Biochemist: The target is a DUF306 domain-containing protein from Bacteroidota.

Its sequence is: MNRLMLLLLVAVGSLTACTTMKPGSIGNGGLSQLGGTWELNYISGPRIAFNGLYPGKKPFIKFDIADKRFSGNTSCNSFSGQLVADDTTINFTQPFVMTKMACPGEGETIFVEMLKKASTYAITSDSTLNFMMGDIAIMRFHKK

The starting minibinder is: PPPDDFVVDDSDDYDYSIDTYRDGDYVYADVYLRKKGTDEWAYFTAWYYYDNPDEMYLKLIRRR

Computed backbone of the complex, before any changes:
Amino acid sequence: MNRLMLLLLVAVGSLTACTTMKPGSIGNGGLSQLGGTWELNYISGPRIAFNGLYPGKKPFIKFDIADKRFSGNTSCNSFSGQLVADDTTINFTQPFVMTKMACPGEGETIFVEMLKKASTYAITSDSTLNFMMGDIAIMRFHKK
Amino acid sequence: PPPDDFVVDDSDDYDYSIDTYRDGDYVYADVYLRKKGTDEWAYFTAWYYYDNPDEMYLKLIRRR
């Protein structure tokens, strides 16, 4: 077993506040609810309507919490990477692998750029996932 | 047609190399990352099933 794999995850993250818990107040809702497949239905930024950015396949992201991985499709290329998240924060700034097809339009570029701007997430009704930059929701997904 | 090549996204801080190959019904990429200016590196394998390129898997194999 390679102990260095654990050090990679630790070296990336700031571990400060997520280890402090009050009795009877467990942040188990966020990360445990994050698992599954989420299809994008809103993205902030461009003046192009959502269906203009993504006229065919919609971007999606799948989280495997047990294995700490994410995967998905930008509407064009597939991607996969290591999941860096806790009950409230999420981080996509580590490198991840993508397939390399030529893509019409700006949909892929905008999707990847907005992922990297996300710093926190919130899940409502078990079916809506928002990624936020500060107080602003920049991406919204529906659970499939 | 399914994609047959890969890239590492957001590689400004990393050197990387990718070796792509097919094995049976799967397309594989062996991905090596090195953080620029350091001896830190990681080795990942990524793959997808040829008939379902929309779902890519990834596994960290080793790092330093």

All structures and changes in binding discussed here are computed predictions, not measurements.

The first candidate changes binder aspartate 9 to proline, tyrosine 14 to arginine and arginine 63 to histidine. What happens?

Structural biologist: It is predicted to bind far more weakly, with no reliable placement on the target. Binder Asp9 had a backbone hydrogen bond with target Phe96, while Tyr14 rested against target Pro95 and Arg63 hardly reached the target. Proline lacks an amide hydrogen and may disrupt strand pairing, but the three effects cannot be separated.

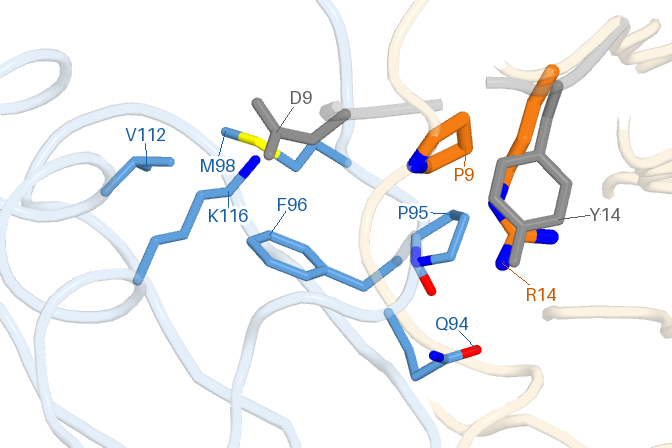
Aspartate 9 to proline and tyrosine 14 to arginine are overlaid on the earlier pose, with old side chains gray, new ones orange and target residues, including Pro95 and Phe96, blue. In every panel, a dashed line is a polar contact in that particular model; the text counts only contacts that most of the models share.

Biochemist: What about alanine 46 to leucine, in the binder's fourth strand?

Structural biologist: That is predicted to diminish binding greatly. Alanine just grazed target Val97, and with leucine no convincing complex emerges. There may be too little room for a larger side chain.

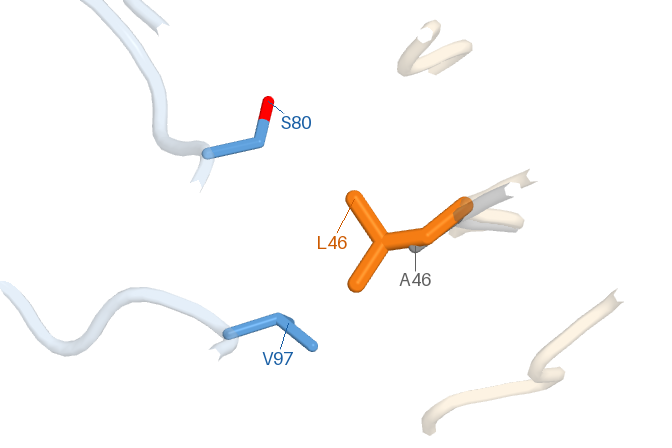
Alanine 46 to leucine is overlaid near target Ser80 and Val97.

Biochemist: And phenylalanine 44 to asparagine, in the same strand?

Structural biologist: Predicted binding is much weaker, and the binder's position becomes uncertain. Its faint contact with target Gln82 hardly explains this; perhaps the ring supports the binder's own fold.

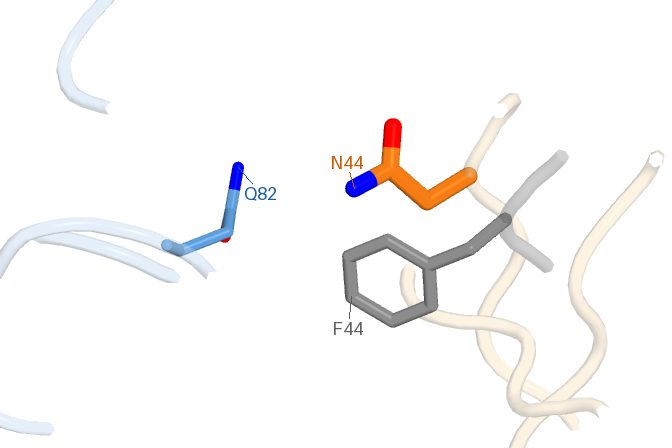
Phenylalanine 44 to asparagine is overlaid beside target Gln82.

Biochemist: How does aspartate 4 to tyrosine fare?

Structural biologist: It is predicted to bind about as tightly as the start, which remains the running best. Neither residue at this loop position touches the target consistently. Binder Pro3 loses contact with target Thr99 and Met101, apparently at little cost.

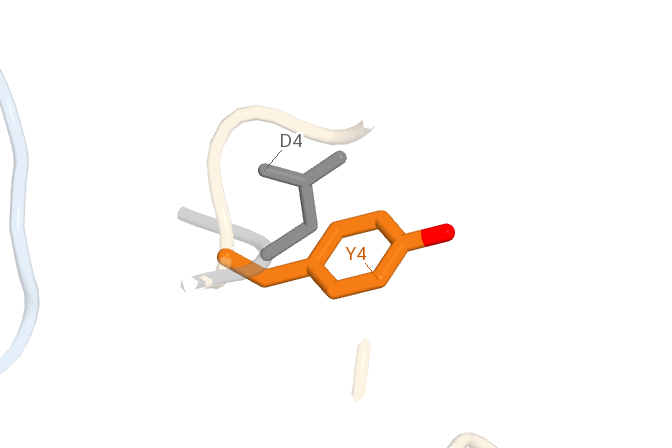
Aspartate 4 to tyrosine is shown with no target residue near enough to draw.

Biochemist: What does leucine 58 to glutamine do?

Structural biologist: This substitution is predicted to diminish binding sharply, leaving no dependable bound arrangement. The leucine, in the fifth strand, lay against target Arg69, Ser80 and Gly81. A polar amide probably covers that surface less favorably.

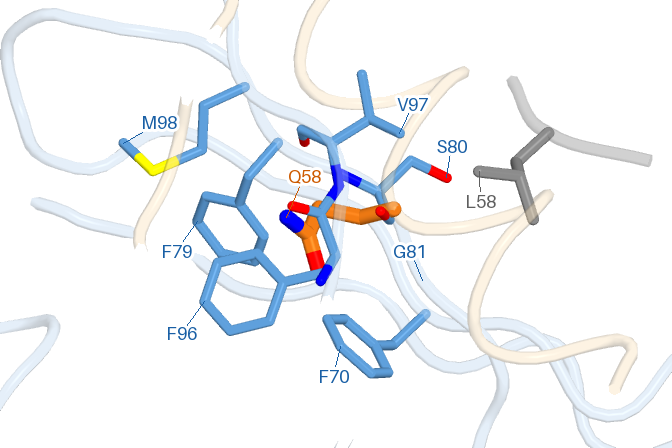
Leucine 58 to glutamine is overlaid near target Ser80 and Gly81.

Biochemist: Suppose a candidate combines aspartate 9 to methionine, aspartate 54 to leucine and arginine 63 to isoleucine?

Structural biologist: It is predicted to bind much more weakly and cannot be placed with confidence. Binder Asp9 and Asp54 formed salt bridges with target Lys116 and Lys57, respectively. Neutral replacements cannot keep those, though no single substitution can be blamed.

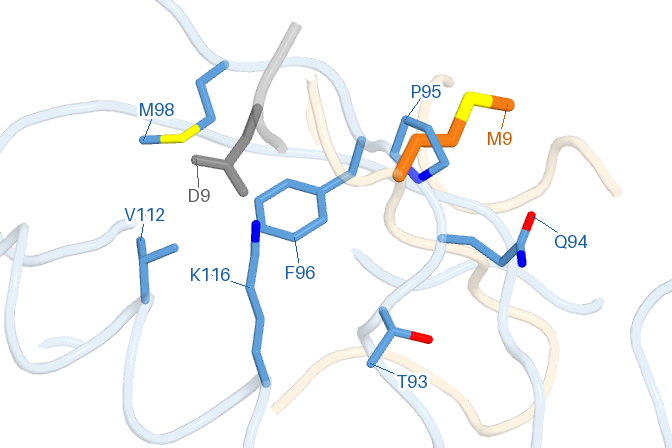
Aspartate 9 to methionine is overlaid near target Phe96, Met98 and Lys116.

Biochemist: What about methionine 56 to histidine?

Structural biologist: A large loss of binding is predicted, with no clear docking position. From a binder loop, methionine contacted target Ser78, Phe79, Ser80, Val97 and Met98. A rigid, polar ring probably follows that surface less well than a flexible, nonpolar chain.

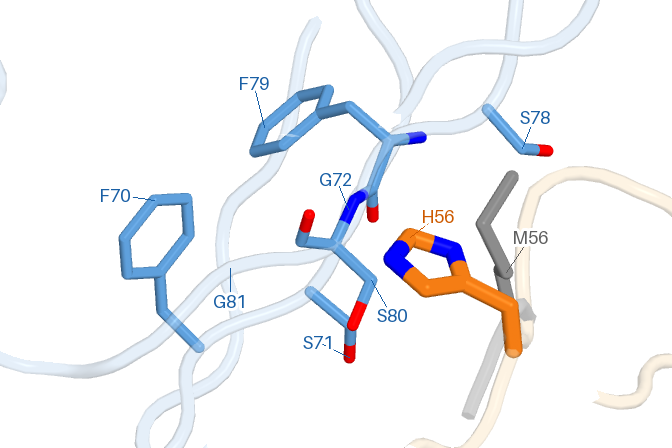
Methionine 56 to histidine is overlaid near target Ser78, Phe79 and Ser80.

Biochemist: And aspartate 54 to glutamate?

Structural biologist: It is predicted to bind far more weakly, without a trustworthy pose. This loop aspartate paired with target Lys57, touched Phe60 and hydrogen-bonded to Asn73. Glutamate keeps the charge but adds a methylene group, so precise reach may matter here.

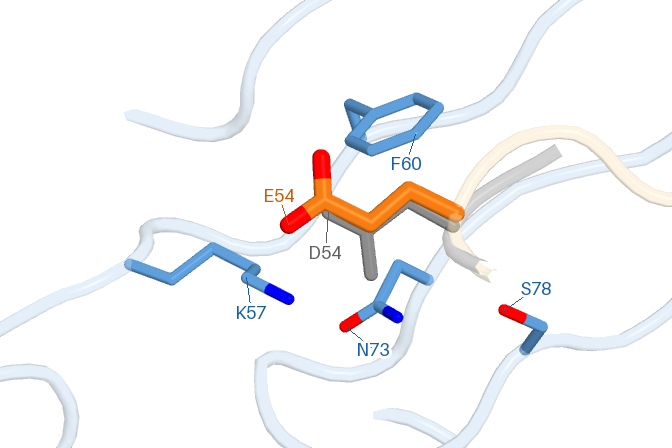
Aspartate 54 to glutamate is overlaid near target Lys57, Phe60 and Asn73.

Biochemist: How does methionine 56 to tyrosine compare with the running best?

Structural biologist: Tyrosine is predicted to diminish binding severely, and the complex is poorly defined. Its bulky ring may not fit where methionine lay along target Ser78 to Ser80.

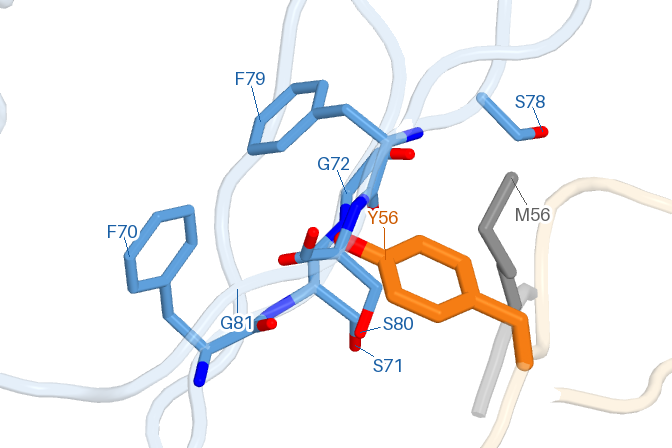
Methionine 56 to tyrosine is overlaid near target Ser78, Phe79 and Ser80.

Biochemist: What happens with aspartate 9 to valine?

Structural biologist: This candidate is predicted to bind far more tightly and becomes the running best. Valine keeps the backbone hydrogen bond with target Phe96 and the packing against Phe96 and Met98, while giving up the salt bridge to Lys116. Binder Asp10 also gains contact with target Thr93. A nonpolar, beta-branched residue probably suits both the binder's first strand and this hydrophobic patch.

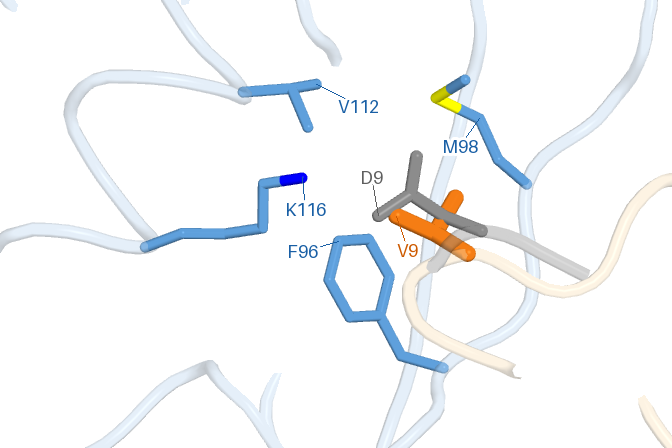
Aspartate 9 to valine is shown with target Phe96, Met98 and Lys116.

Biochemist: On that background, what of phenylalanine 6 to methionine, aspartate 10 to glycine and serine 17 to aspartate?

Structural biologist: Together they are predicted to boost binding, and all are carried forward. Binder residue 6 shifts its packing from target Val97 and Thr99 to Met98. Gly10 replaces a salt bridge to target Lys116 with a backbone hydrogen bond, while residue 17 makes no lasting contact either way. Elsewhere, binder Val7 gains contact with target Lys100, but Val31 leaves target Val97 and Glu55 loses its salt bridge to target Lys62. Which substitution helps is unresolved.

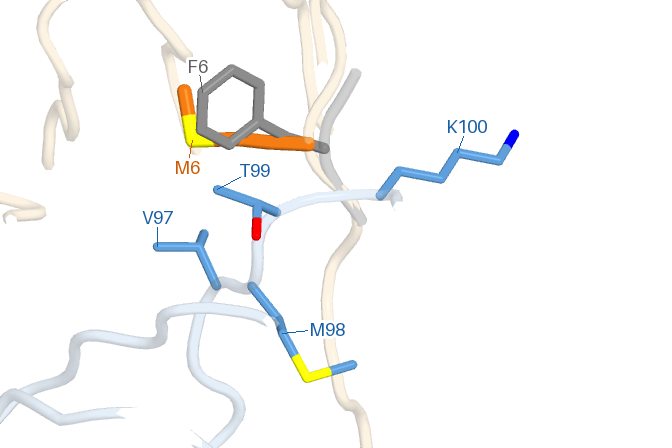
Phenylalanine 6 to methionine is shown with target Val97, Met98 and Thr99.

Biochemist: And leucine 58 to phenylalanine?

Structural biologist: It is predicted to bind more weakly, so leucine stays. Phenylalanine keeps the old contacts and reaches target Gln82, and the backbone of binder Tyr57 gains a hydrogen bond to target Ser80. Binder Asp5 loses its packing against target Lys100, but the contacts do not clearly explain the decline.

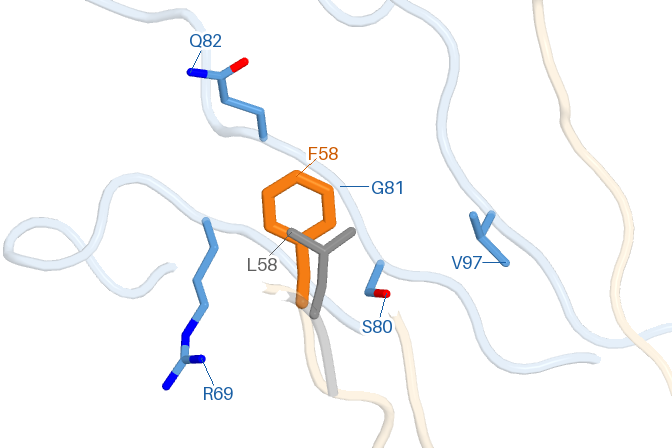
Leucine 58 to phenylalanine is shown with target Arg69, Ser80, Gly81 and Gln82.

Biochemist: How about valine 9 to arginine, proline 53 to threonine and methionine 56 to glutamine?

Structural biologist: The combination is predicted to diminish binding greatly, with no credible pose. The backbone of binder Pro53 hydrogen-bonded to target Ser78, while Val9 and Met56 supplied nonpolar packing. Making both packing residues polar is plausibly costly, though the effects are not isolated.

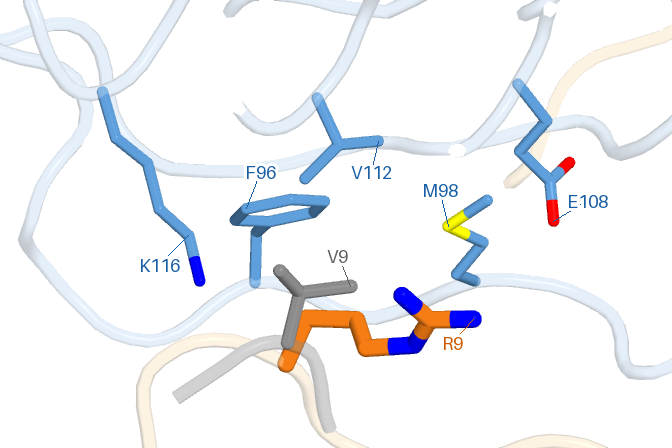
Valine 9 to arginine is shown with target Phe96, Met98 and Glu108.

Biochemist: What does methionine 56 to asparagine give?

Structural biologist: Much weaker predicted binding. Where methionine packed across target Ser78 to Ser80, Val97 and Met98, asparagine only brushes Ser71 and Ser78 to Ser80. Binder Tyr57 replaces Leu58 in packing against target Arg69, and binder Val7 loses target Lys100. Asparagine seems too short and polar to fill the site.

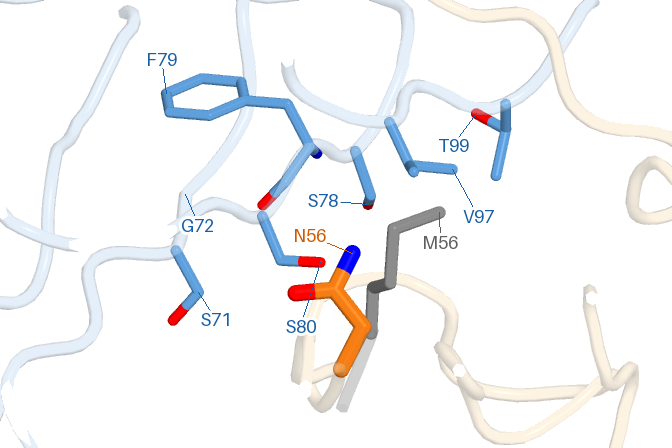
Methionine 56 to asparagine is shown with target Ser71, Ser78, Phe79 and Ser80.

Biochemist: And methionine 6 to glutamate?

Structural biologist: The candidate is predicted to bind far more weakly, and its placement is doubtful. Binder Met6 lay against target Met98, where a carboxylate would probably shed water with little compensation.

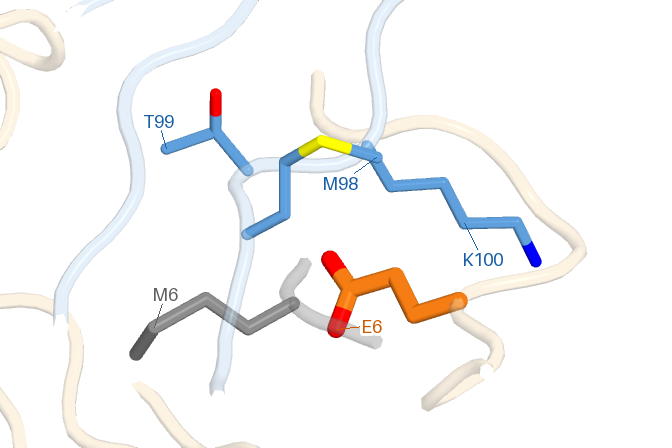
Methionine 6 to glutamate is overlaid near target Met98, Thr99 and Lys100.

Biochemist: What about methionine 56 to arginine?

Structural biologist: Arginine is predicted to diminish binding sharply, with no reliable complex. It is long and flexible, but its bulky charged tip may be unsuited to methionine's place against target Phe79 and Val97.

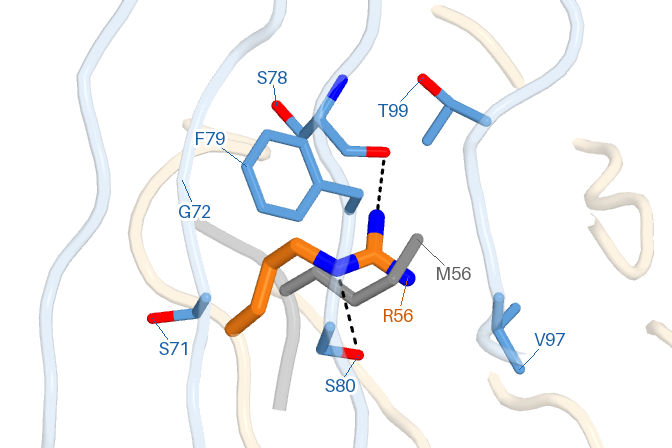
Methionine 56 to arginine is shown with target Ser78, Phe79 and Val97.

Biochemist: How does leucine 58 to glutamine fare on the present running best?

Structural biologist: Again it is predicted to bind much more weakly, without a settled position. The substitutions gained since apparently do not make up for losing leucine against target Arg69, Ser80 and Gly81.

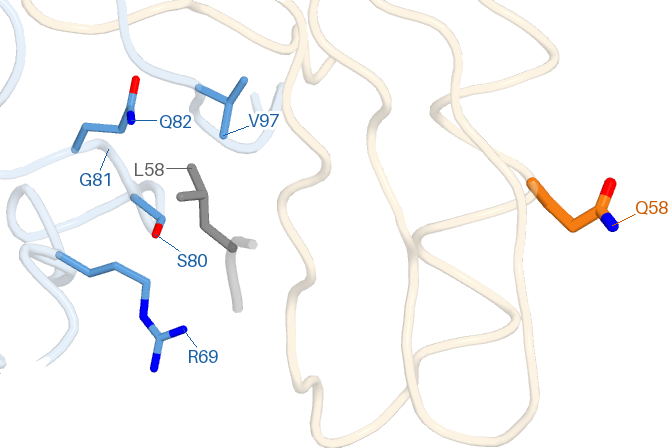
Leucine 58 to glutamine is overlaid near target Arg69, Ser80 and Gly81.

Biochemist: What of valine 9 to alanine, methionine 56 to glutamate and leucine 60 to phenylalanine?

Structural biologist: Predicted binding falls steeply, and the new contacts are uncertain. Alanine offers less surface to target Phe96 and Met98, glutamate puts charge in methionine's site, and phenylalanine adds bulk where leucine met target Gln82. Any of these could contribute.

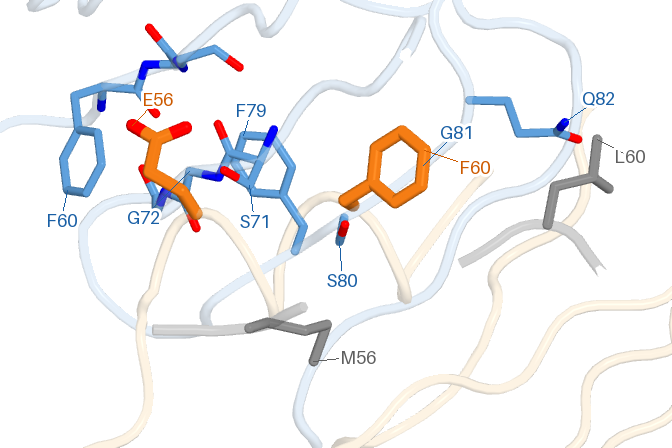
Methionine 56 to glutamate and leucine 60 to phenylalanine are overlaid near target Phe79, Ser80 and Gln82.

Biochemist: And serine 11 to threonine?

Structural biologist: It is predicted to bind more tightly and becomes the running best. The loop serine hydrogen-bonded to the backbone of target Thr93, whereas threonine only skims Pro95, which hardly explains the gain. Farther away, binder Asp54 gains packing against target Phe60 and Asn73. Binder Met56 takes over a backbone hydrogen bond to target Arg69 as Leu58 loses contact with that residue. The benefit may therefore be indirect.

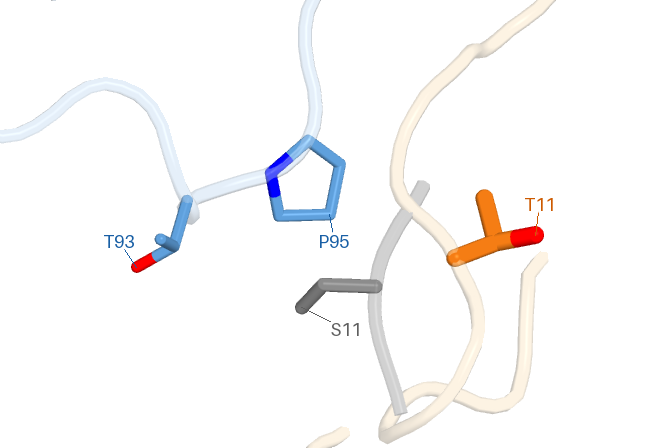
Serine 11 to threonine is shown with target Thr93 and Pro95.

Biochemist: Which design is best overall?

Structural biologist: That one, carrying phenylalanine 6 to methionine, aspartate 9 to valine, aspartate 10 to glycine, serine 11 to threonine and serine 17 to aspartate. It is predicted to bind far more tightly than the start, with a confidently modelled interface.

Its sequence is: PPPDDMVVVGTDDYDYDIDTYRDGDYVYADVYLRKKGTDEWAYFTAWYYYDNPDEMYLKLIRRR

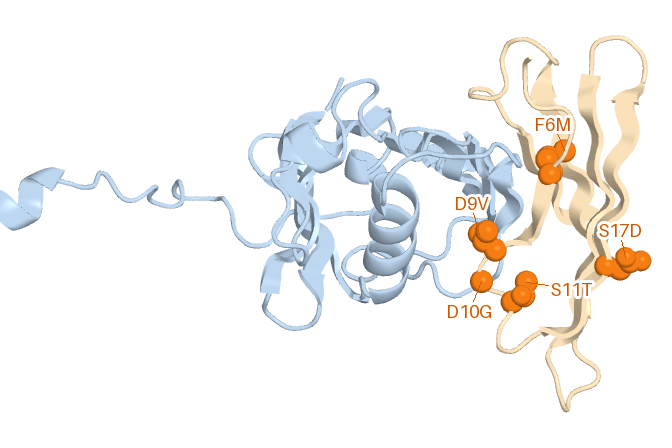
The whole final complex shows the target in pale blue and the binder in pale orange, with side chains that differ from the start as orange spheres.

Biochemist: So what does this target want from a binder?

Structural biologist: The predictions favor backbone pairing of binder Asp5, Val7 and Val9 with target Lys100, Met98 and Phe96, backed by nonpolar side chains along the strand. Valine at 9 gives the clearest single gain, and position 6 accepts methionine or phenylalanine but disfavors glutamate. Threonine is preferred to serine at 11.

They also favor a grip around target Ser78 to Gly81: flexible, nonpolar methionine at binder position 56, leucine at 58, and a short aspartate at 54 facing target Lys57 and Asn73. In the binder's fourth strand, they favor keeping Ala46 small and Phe44 nonpolar. The changes to avoid are polar, charged or aromatic replacements at 56, glutamine or phenylalanine at 58, and a longer acid at 54.